The target is a transcription factor IIS-like protein.

Target sequence: MAAFWLGTIKNMIDVKVICDACDKEIITESIVIQEERFADGLINAFFVCSSCGKKHHLLYHDDKTKELQAKIQACDDIHQKAKKKALVRKLKARLDQINNRV

Starting antibody Fv, with its heavy chain (HC) and light chain (LC) each numbered sequentially: VH: QVQLVESGGGVAQPGRSLRLSCAASGFSFNIYAMHWVRQAPGKGLEWVAGINSFLLLKYYTDSVKGRFTISRDNSRSTLYLDINSLRAEDTAVYYCARTWFLFSDREFDLWGLGTLVTVSS VL: DIQVTQSPSSLSAFVGDRVTITCRASQGISYYLNWYQQKPGRAPKLLISSASGLERGVPSRFTASGSGTHFTLTISSLQPEDFATYYCQQGKNSRYVAFGGGTKVDIK

The predicted pose of the binder on its target:
């Protein structure tokens, strides 16, 4: 799972990443996505600034969202578009539930 | 109710500044990338700027680089656009819209109603 | 950066007609192409994602297809509420979003 988030991060990064606590550049190749699991099954994905140690929260997720992600990755974009869209909708709904609503 | 509501538009003179705001409700704002898309009167849609929530990455179309600043406050579920050195060609309705961070489709599945910025001399 | 070009820029048709709108990308974008409907005075509305995936609540008379550089949106039987401008949008670029120029559909 950590490798999945790193791949997602790398696809989004093509400029410098600046830590909002210490204002130093975070070298994107050195970003290590870490996970911490809580007793209620919630998982926090984050990385740590190599310069100042600030923990940068990415999102909360759980084992159900990991299962959904695996199913989505297994979908053939050509022949399983409708199935993939339905799974993405379920994943969005669960991540919205987990990560708080206003 | 899932919605986006823009505000802060109005009439301004060239060279002045404005701040646009977009209030989000009904969804987990912090896990969506947020964008500004504008539409000049009688013209098509033009993407202006985007920002994701967890890497503070900001992206701009070339014509606004150095003048516009996109920002967000996740604790208030609010997106901002600071427009400096206004030009006549910035006259447009400004929409805020969201994309989900995960997949590379970049579809805008939720839009606000827009706020009009008019730059007149 | 990847540009998209729509054709035609406008069209007029009778209720019940079949209409087709074309979008071409300047480079291959696989299936990362989205379609929007915009009525006058309103925000755009997502119709199609991933080249052919119908969004919830979109009538089945809307269909879309394509991959690579050539994409189409078809309305099989034009209805009065389909009077709008339609935009395609490439979703492949991570740092840049491009919309087509739009196709205005007028009902005769």

All structures and binding effects here are computed rather than measured, and may be mistaken.

The first trial puts leucine in place of HC Ile31, which rests on target Leu95 and Asn99, and glycine in place of HC Asn52, which grazes target Met12. The variant ranks about level with the start, which remains the parent sequence. The leucine also reaches target Leu59, but LC Arg95 stops packing against target Asp14, so small gains and losses may cancel.

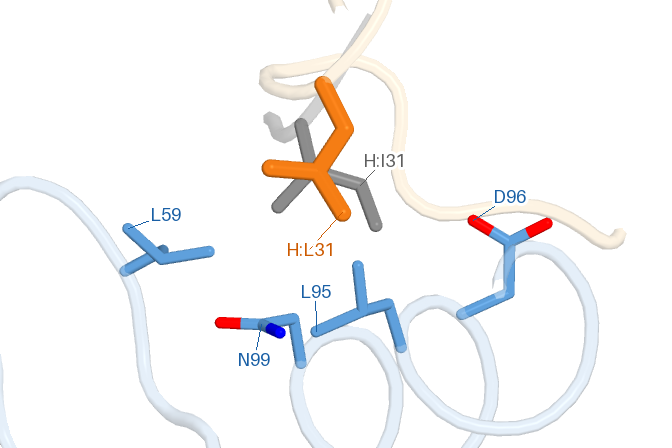
Leucine in place of HC Ile31, with the old side chain gray, the new one orange, and target Leu59, Leu95, Asp96 and Asn99 blue. Each close-up shows one of several predicted models, with close polar atoms joined by dashes; the text follows the consensus of the predictions, so the two can differ.

Next comes glutamate in place of HC Ser28, which lies against target Asp96 and Asn99 and hydrogen-bonds to the backbone of Asp96 and Asn100. Predicted binding is far weaker. No reliable pose emerges, but a longer, negative side chain probably fits poorly beside that aspartate.

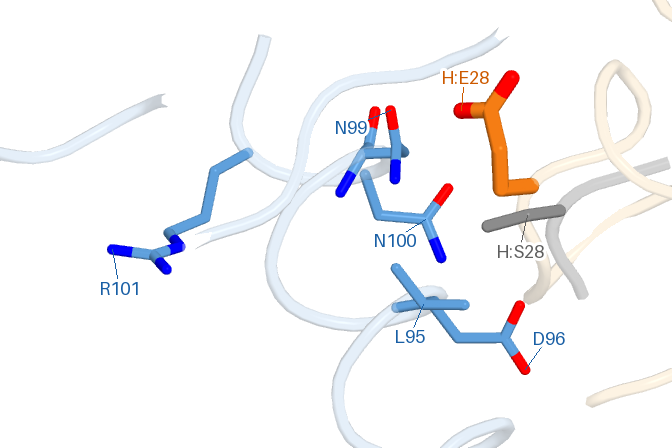
Glutamate in place of HC Ser28, with target Asp96, Asn99 and Asn100.

The third trial combines histidine in place of HC Phe27, leucine in place of HC Ile31 and methionine in place of HC Phe54. On the target, the first brushes Asp96 and Asn100, the second meets Leu95 and Asn99, and the third covers Ile9, Met12 and Leu58. The ranking hardly moves. The histidine skims target Asn100, the leucine again adds Leu59, and the methionine lies on Trp5 and Leu58, suggesting that another sizeable hydrophobic residue can serve there.

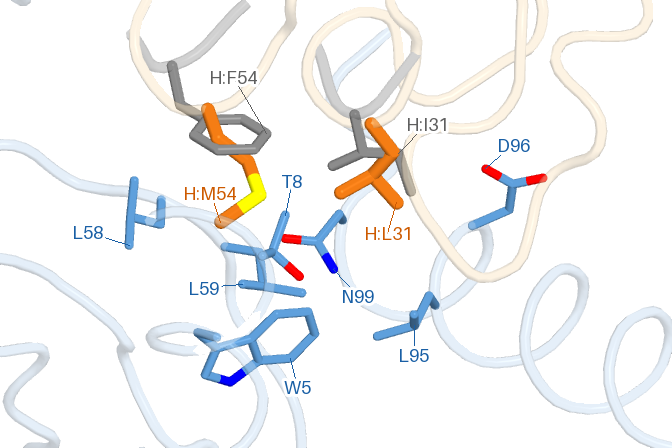
Leucine in place of HC Ile31 and methionine in place of HC Phe54, with target Trp5, Leu58, Leu59 and Leu95.

Methionine in place of LC Tyr31 is then paired with leucine in place of LC Glu55. The tyrosine leans on target Lys81, and the glutamate forms a salt bridge with target Lys85. This variant ranks far lower and cannot be placed with confidence. Removing polar groups opposite these lysines may be costly, though neither substitution can be singled out.

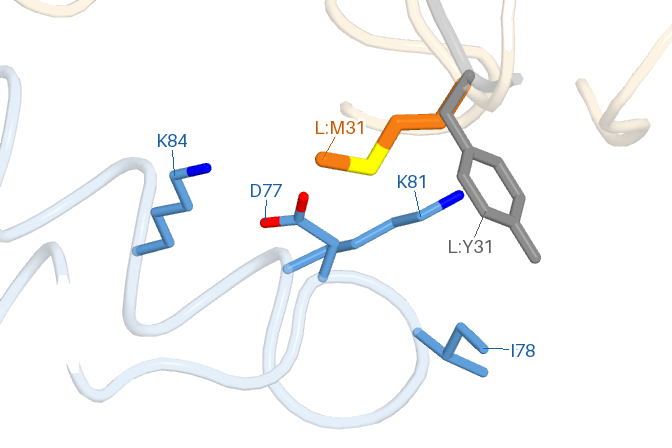
Methionine in place of LC Tyr31, overlaid on the parent's pose, with target Asp77, Ile78, Lys81 and Lys84.

The fifth trial tests glutamate in place of LC Ser50, which only grazes target Lys81. Predicted binding is essentially unchanged. The glutamate also just skims that lysine, and without a salt bridge its charge presumably adds little.

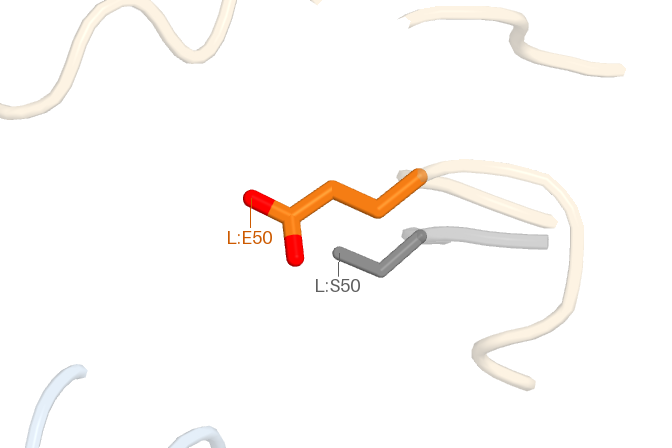
Glutamate in place of LC Ser50, with no target residue near enough to draw.

Valine now goes in place of both HC Phe54, which covers target Ile9, Met12 and Leu58, and HC Trp100, which lies along target Val88, Leu91, Lys92 and Leu95. The pair ranks lower. There is no dependable pose to inspect, but valine is plausibly too short to fill one or both hydrophobic sites.

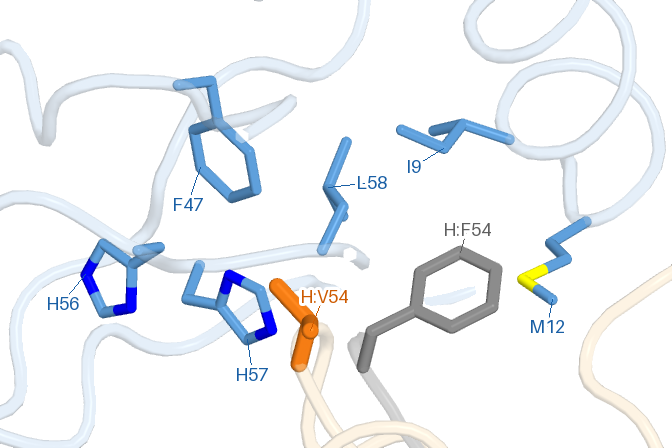
Valine in place of HC Phe54, with target Ile9, Met12, Phe47 and Leu58.

The seventh trial puts isoleucine in place of LC Gly53, which scarcely reaches target Lys85. Predicted binding is stronger, and this becomes the parent sequence. The isoleucine settles against target Ala82, probably supplying nonpolar packing that glycine cannot. Among other shifts, HC Ser28 gains a hydrogen bond to target Asp96, HC Leu57 takes over target Met12 from HC Phe54, and LC Glu55 loses its bridge to target Lys85.

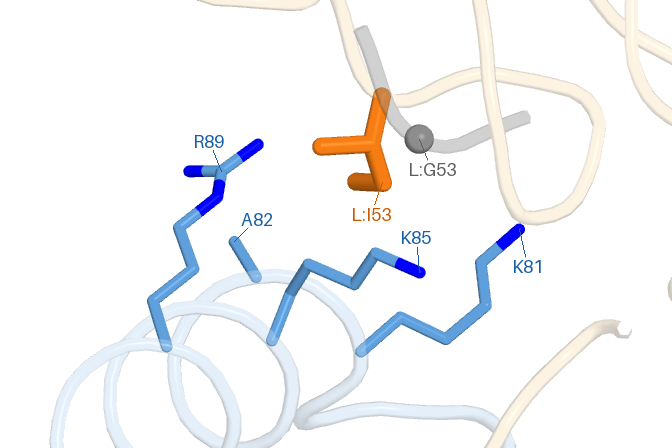
Isoleucine in place of LC Gly53, with target Lys81, Ala82, Lys85 and Arg89.

Tyrosine is next tried in place of HC Leu102, which sits on target Phe4 and Trp5. It ranks about the same and is not kept. The ring meets target Phe4 and Ile72, but HC Phe103 gives up Ile72 and HC Ser28 loses hydrogen bonds to target Asp96, which looks like an even exchange.

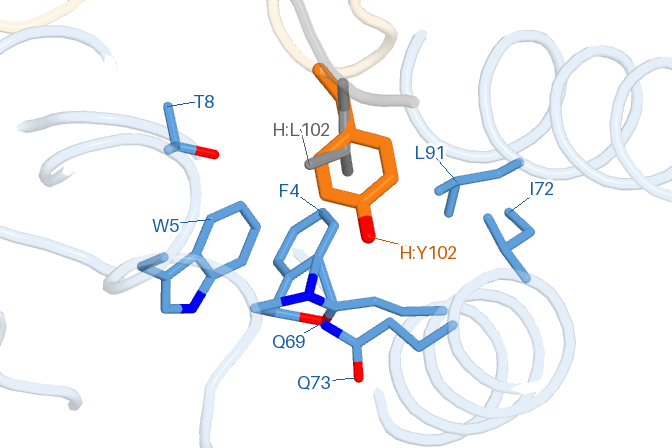
Tyrosine in place of HC Leu102, with target Phe4, Trp5 and Ile72.

The ninth trial brings alanine in place of HC Ser28 and phenylalanine in place of HC Trp100. In the parent, the serine hydrogen-bonds with target Asp96, Asn99 and Asn100, and the tryptophan rests on target Lys92 and Leu95. The variant ranks higher, and both substitutions carry forward. Alanine stays against the same residues and keeps a bond from its backbone to target Asp96. Phenylalanine retains the tryptophan's partners, and HC Phe54 picks up target Ile9. Smaller side chains may let the loops seat better, but the credit cannot be divided.

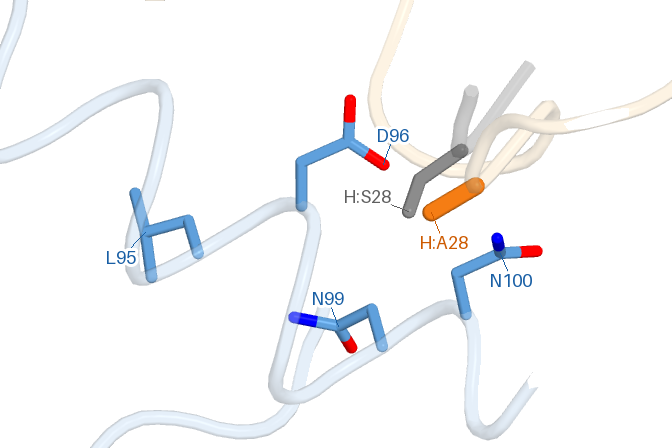
Alanine in place of HC Ser28, with target Leu95, Asp96, Asn99 and Asn100.

Serine then returns in place of HC Ala28, which sits against target Asp96, Asn99 and Asn100, along with glycine in place of HC Ser104, which has no lasting target contact. Predicted binding is weaker, even though the serine regains hydrogen bonds to the target backbone. The contacts do not explain this: burying the hydroxyl may cost more than it returns, or glycine may loosen CDR-H3.

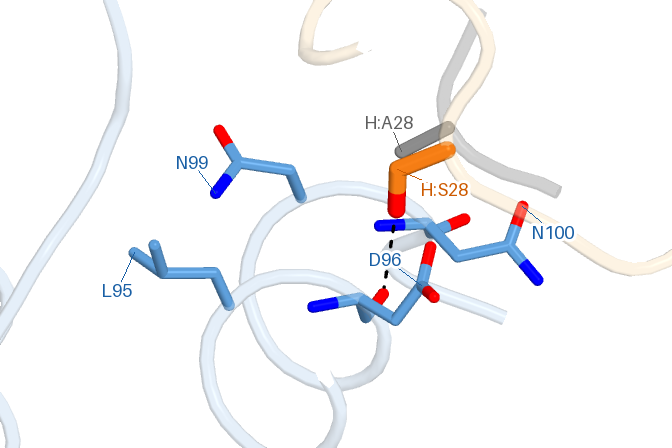
Serine in place of HC Ala28, with target Leu95, Asp96, Asn99 and Asn100.

The eleventh trial sets glutamine in place of HC Asn30, which lightly touches target His57, Leu58 and Asn99. The ranking holds steady, and so does the parent sequence. The longer amide hydrogen-bonds to the backbone of target Asn99, perhaps merely replacing a bond to water.

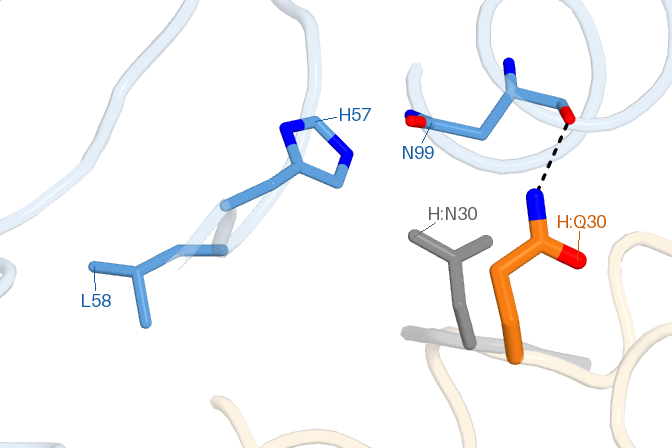
Glutamine in place of HC Asn30, with target His57, Leu58 and Asn99.

Another trial groups tyrosine in place of HC Leu102, aspartate in place of LC Ser52 and tyrosine in place of LC Lys92. The leucine contacts target Phe4 and Trp5, the serine hydrogen-bonds to target Lys81, and the LC lysine has no regular target partner. Predicted binding is much as before, and none is kept. HC Tyr102 adds target Leu91, LC Asp52 forms a salt bridge with target Lys81, and LC Tyr92 stays unengaged. LC Ile53 leaves target Ala82, possibly offsetting the gains.

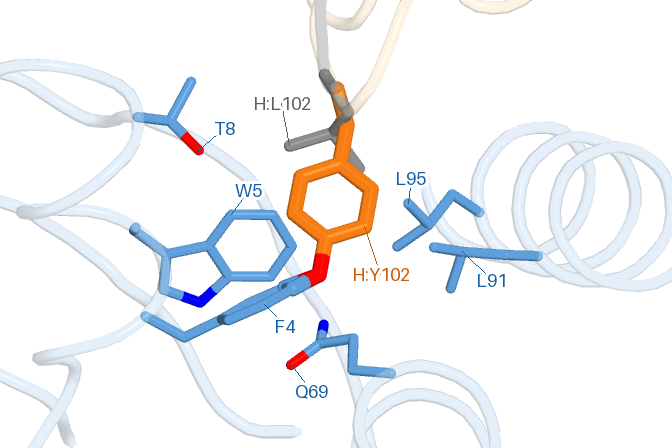
Tyrosine in place of HC Leu102, with target Phe4, Trp5 and Leu91.

Glutamate then goes in place of HC Asp105, which is salt-bridged to target Lys85. The variant ranks alongside the parent and is set aside. The bridge persists, so either length of acid appears to suit this flexible lysine.

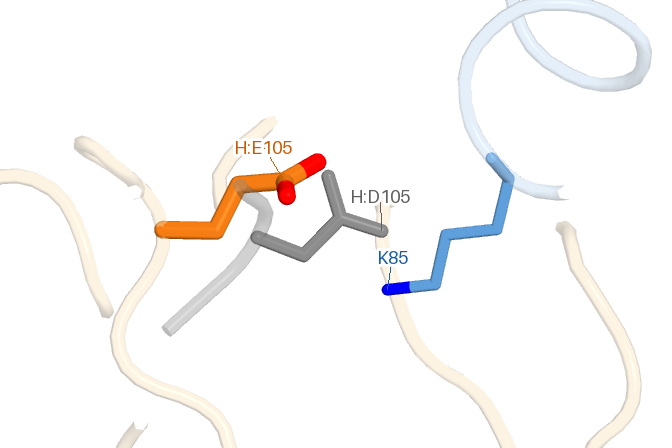
Glutamate in place of HC Asp105, with target Lys85.

The fourteenth trial joins glutamine in place of HC Asn30, glutamate in place of HC Phe101 and aspartate in place of LC Ser52. The asparagine skims target His57, Leu58 and Asn99, the phenylalanine lies on target Trp5 and Leu59, and the serine bonds to target Lys81. This combination ranks higher and becomes the parent sequence. HC Gln30 bonds to the backbone of target Asn99 and LC Asp52 pairs with target Lys81, while HC Glu101 finds no stable partner. HC Phe54 trades target Ile9 for Leu59, HC Ile31 and Phe100 gain target Asp96 and Val88 respectively, and LC Ile53 leaves target Ala82. The glutamine and aspartate each appeared earlier without benefit, so the gain may reflect repacking around the glutamate or the substitutions acting together.

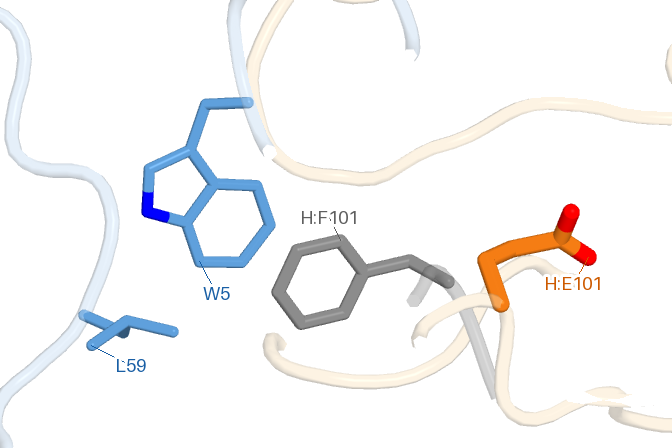
Glutamate in place of HC Phe101, with target Trp5 and Leu59.

Tyrosine in place of HC Leu102, still on target Phe4 and Trp5, is now coupled with arginine in place of LC Ser94, which brushes target Asn11 and Met12. Predicted binding shows no clear change, and neither is kept. The arginine lies against target Met12, but the tyrosine holds only target Trp5 and some HC packing elsewhere is lost, so the effects may balance.

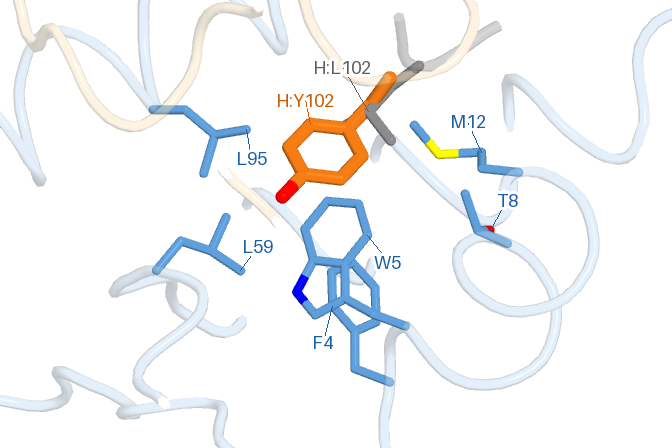
Tyrosine in place of HC Leu102, with target Phe4, Trp5 and Met12.

The best design is that of the fourteenth trial, carrying HC Ala28, Gln30, Phe100 and Glu101 with LC Asp52 and Ile53. It ranks far higher than the start, and its interface is predicted with moderate confidence.

Final sequence: VH: QVQLVESGGGVAQPGRSLRLSCAASGFAFQIYAMHWVRQAPGKGLEWVAGINSFLLLKYYTDSVKGRFTISRDNSRSTLYLDINSLRAEDTAVYYCARTFELFSDREFDLWGLGTLVTVSS VL: DIQVTQSPSSLSAFVGDRVTITCRASQGISYYLNWYQQKPGRAPKLLISSADILERGVPSRFTASGSGTHFTLTISSLQPEDFATYYCQQGKNSRYVAFGGGTKVDIK

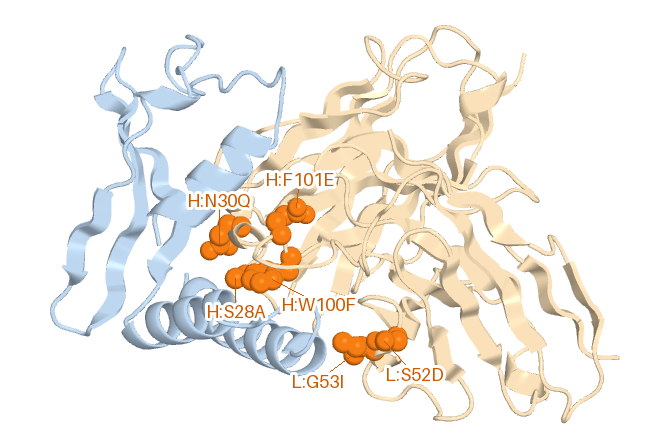
The whole final complex, with the target pale blue, the binder pale orange and side chains that differ from the start as orange spheres.

Against this target, the predictions favor a hydrophobic center bordered by acids. The rings of HC Phe100 and Phe103 cover the target's helical surface at Ile72, Val88, Leu91 and Leu95, while HC Phe54, Leu55 and Leu57 fill the patch around target Met12, Phe47 and Leu58. Leucine suffices at HC 102, where tyrosine brings no evident gain. HC Asp105, Glu107 and Asp109, with LC Asp52 and Glu55, answer the basic stripe of target Lys81, Lys85, Arg89 and Lys92. Isoleucine at LC 53, finally lying along target Lys81 and Lys85, is the only substitution that ranks higher on its own.

The favored combinations also keep HC 28 small beside target Asp96 and need no ring at HC 101. The predictions argue against glutamate at HC 28, against shrinking HC 54 and 100 together to valine, and against replacing LC Tyr31 and Glu55 together with nonpolar side chains.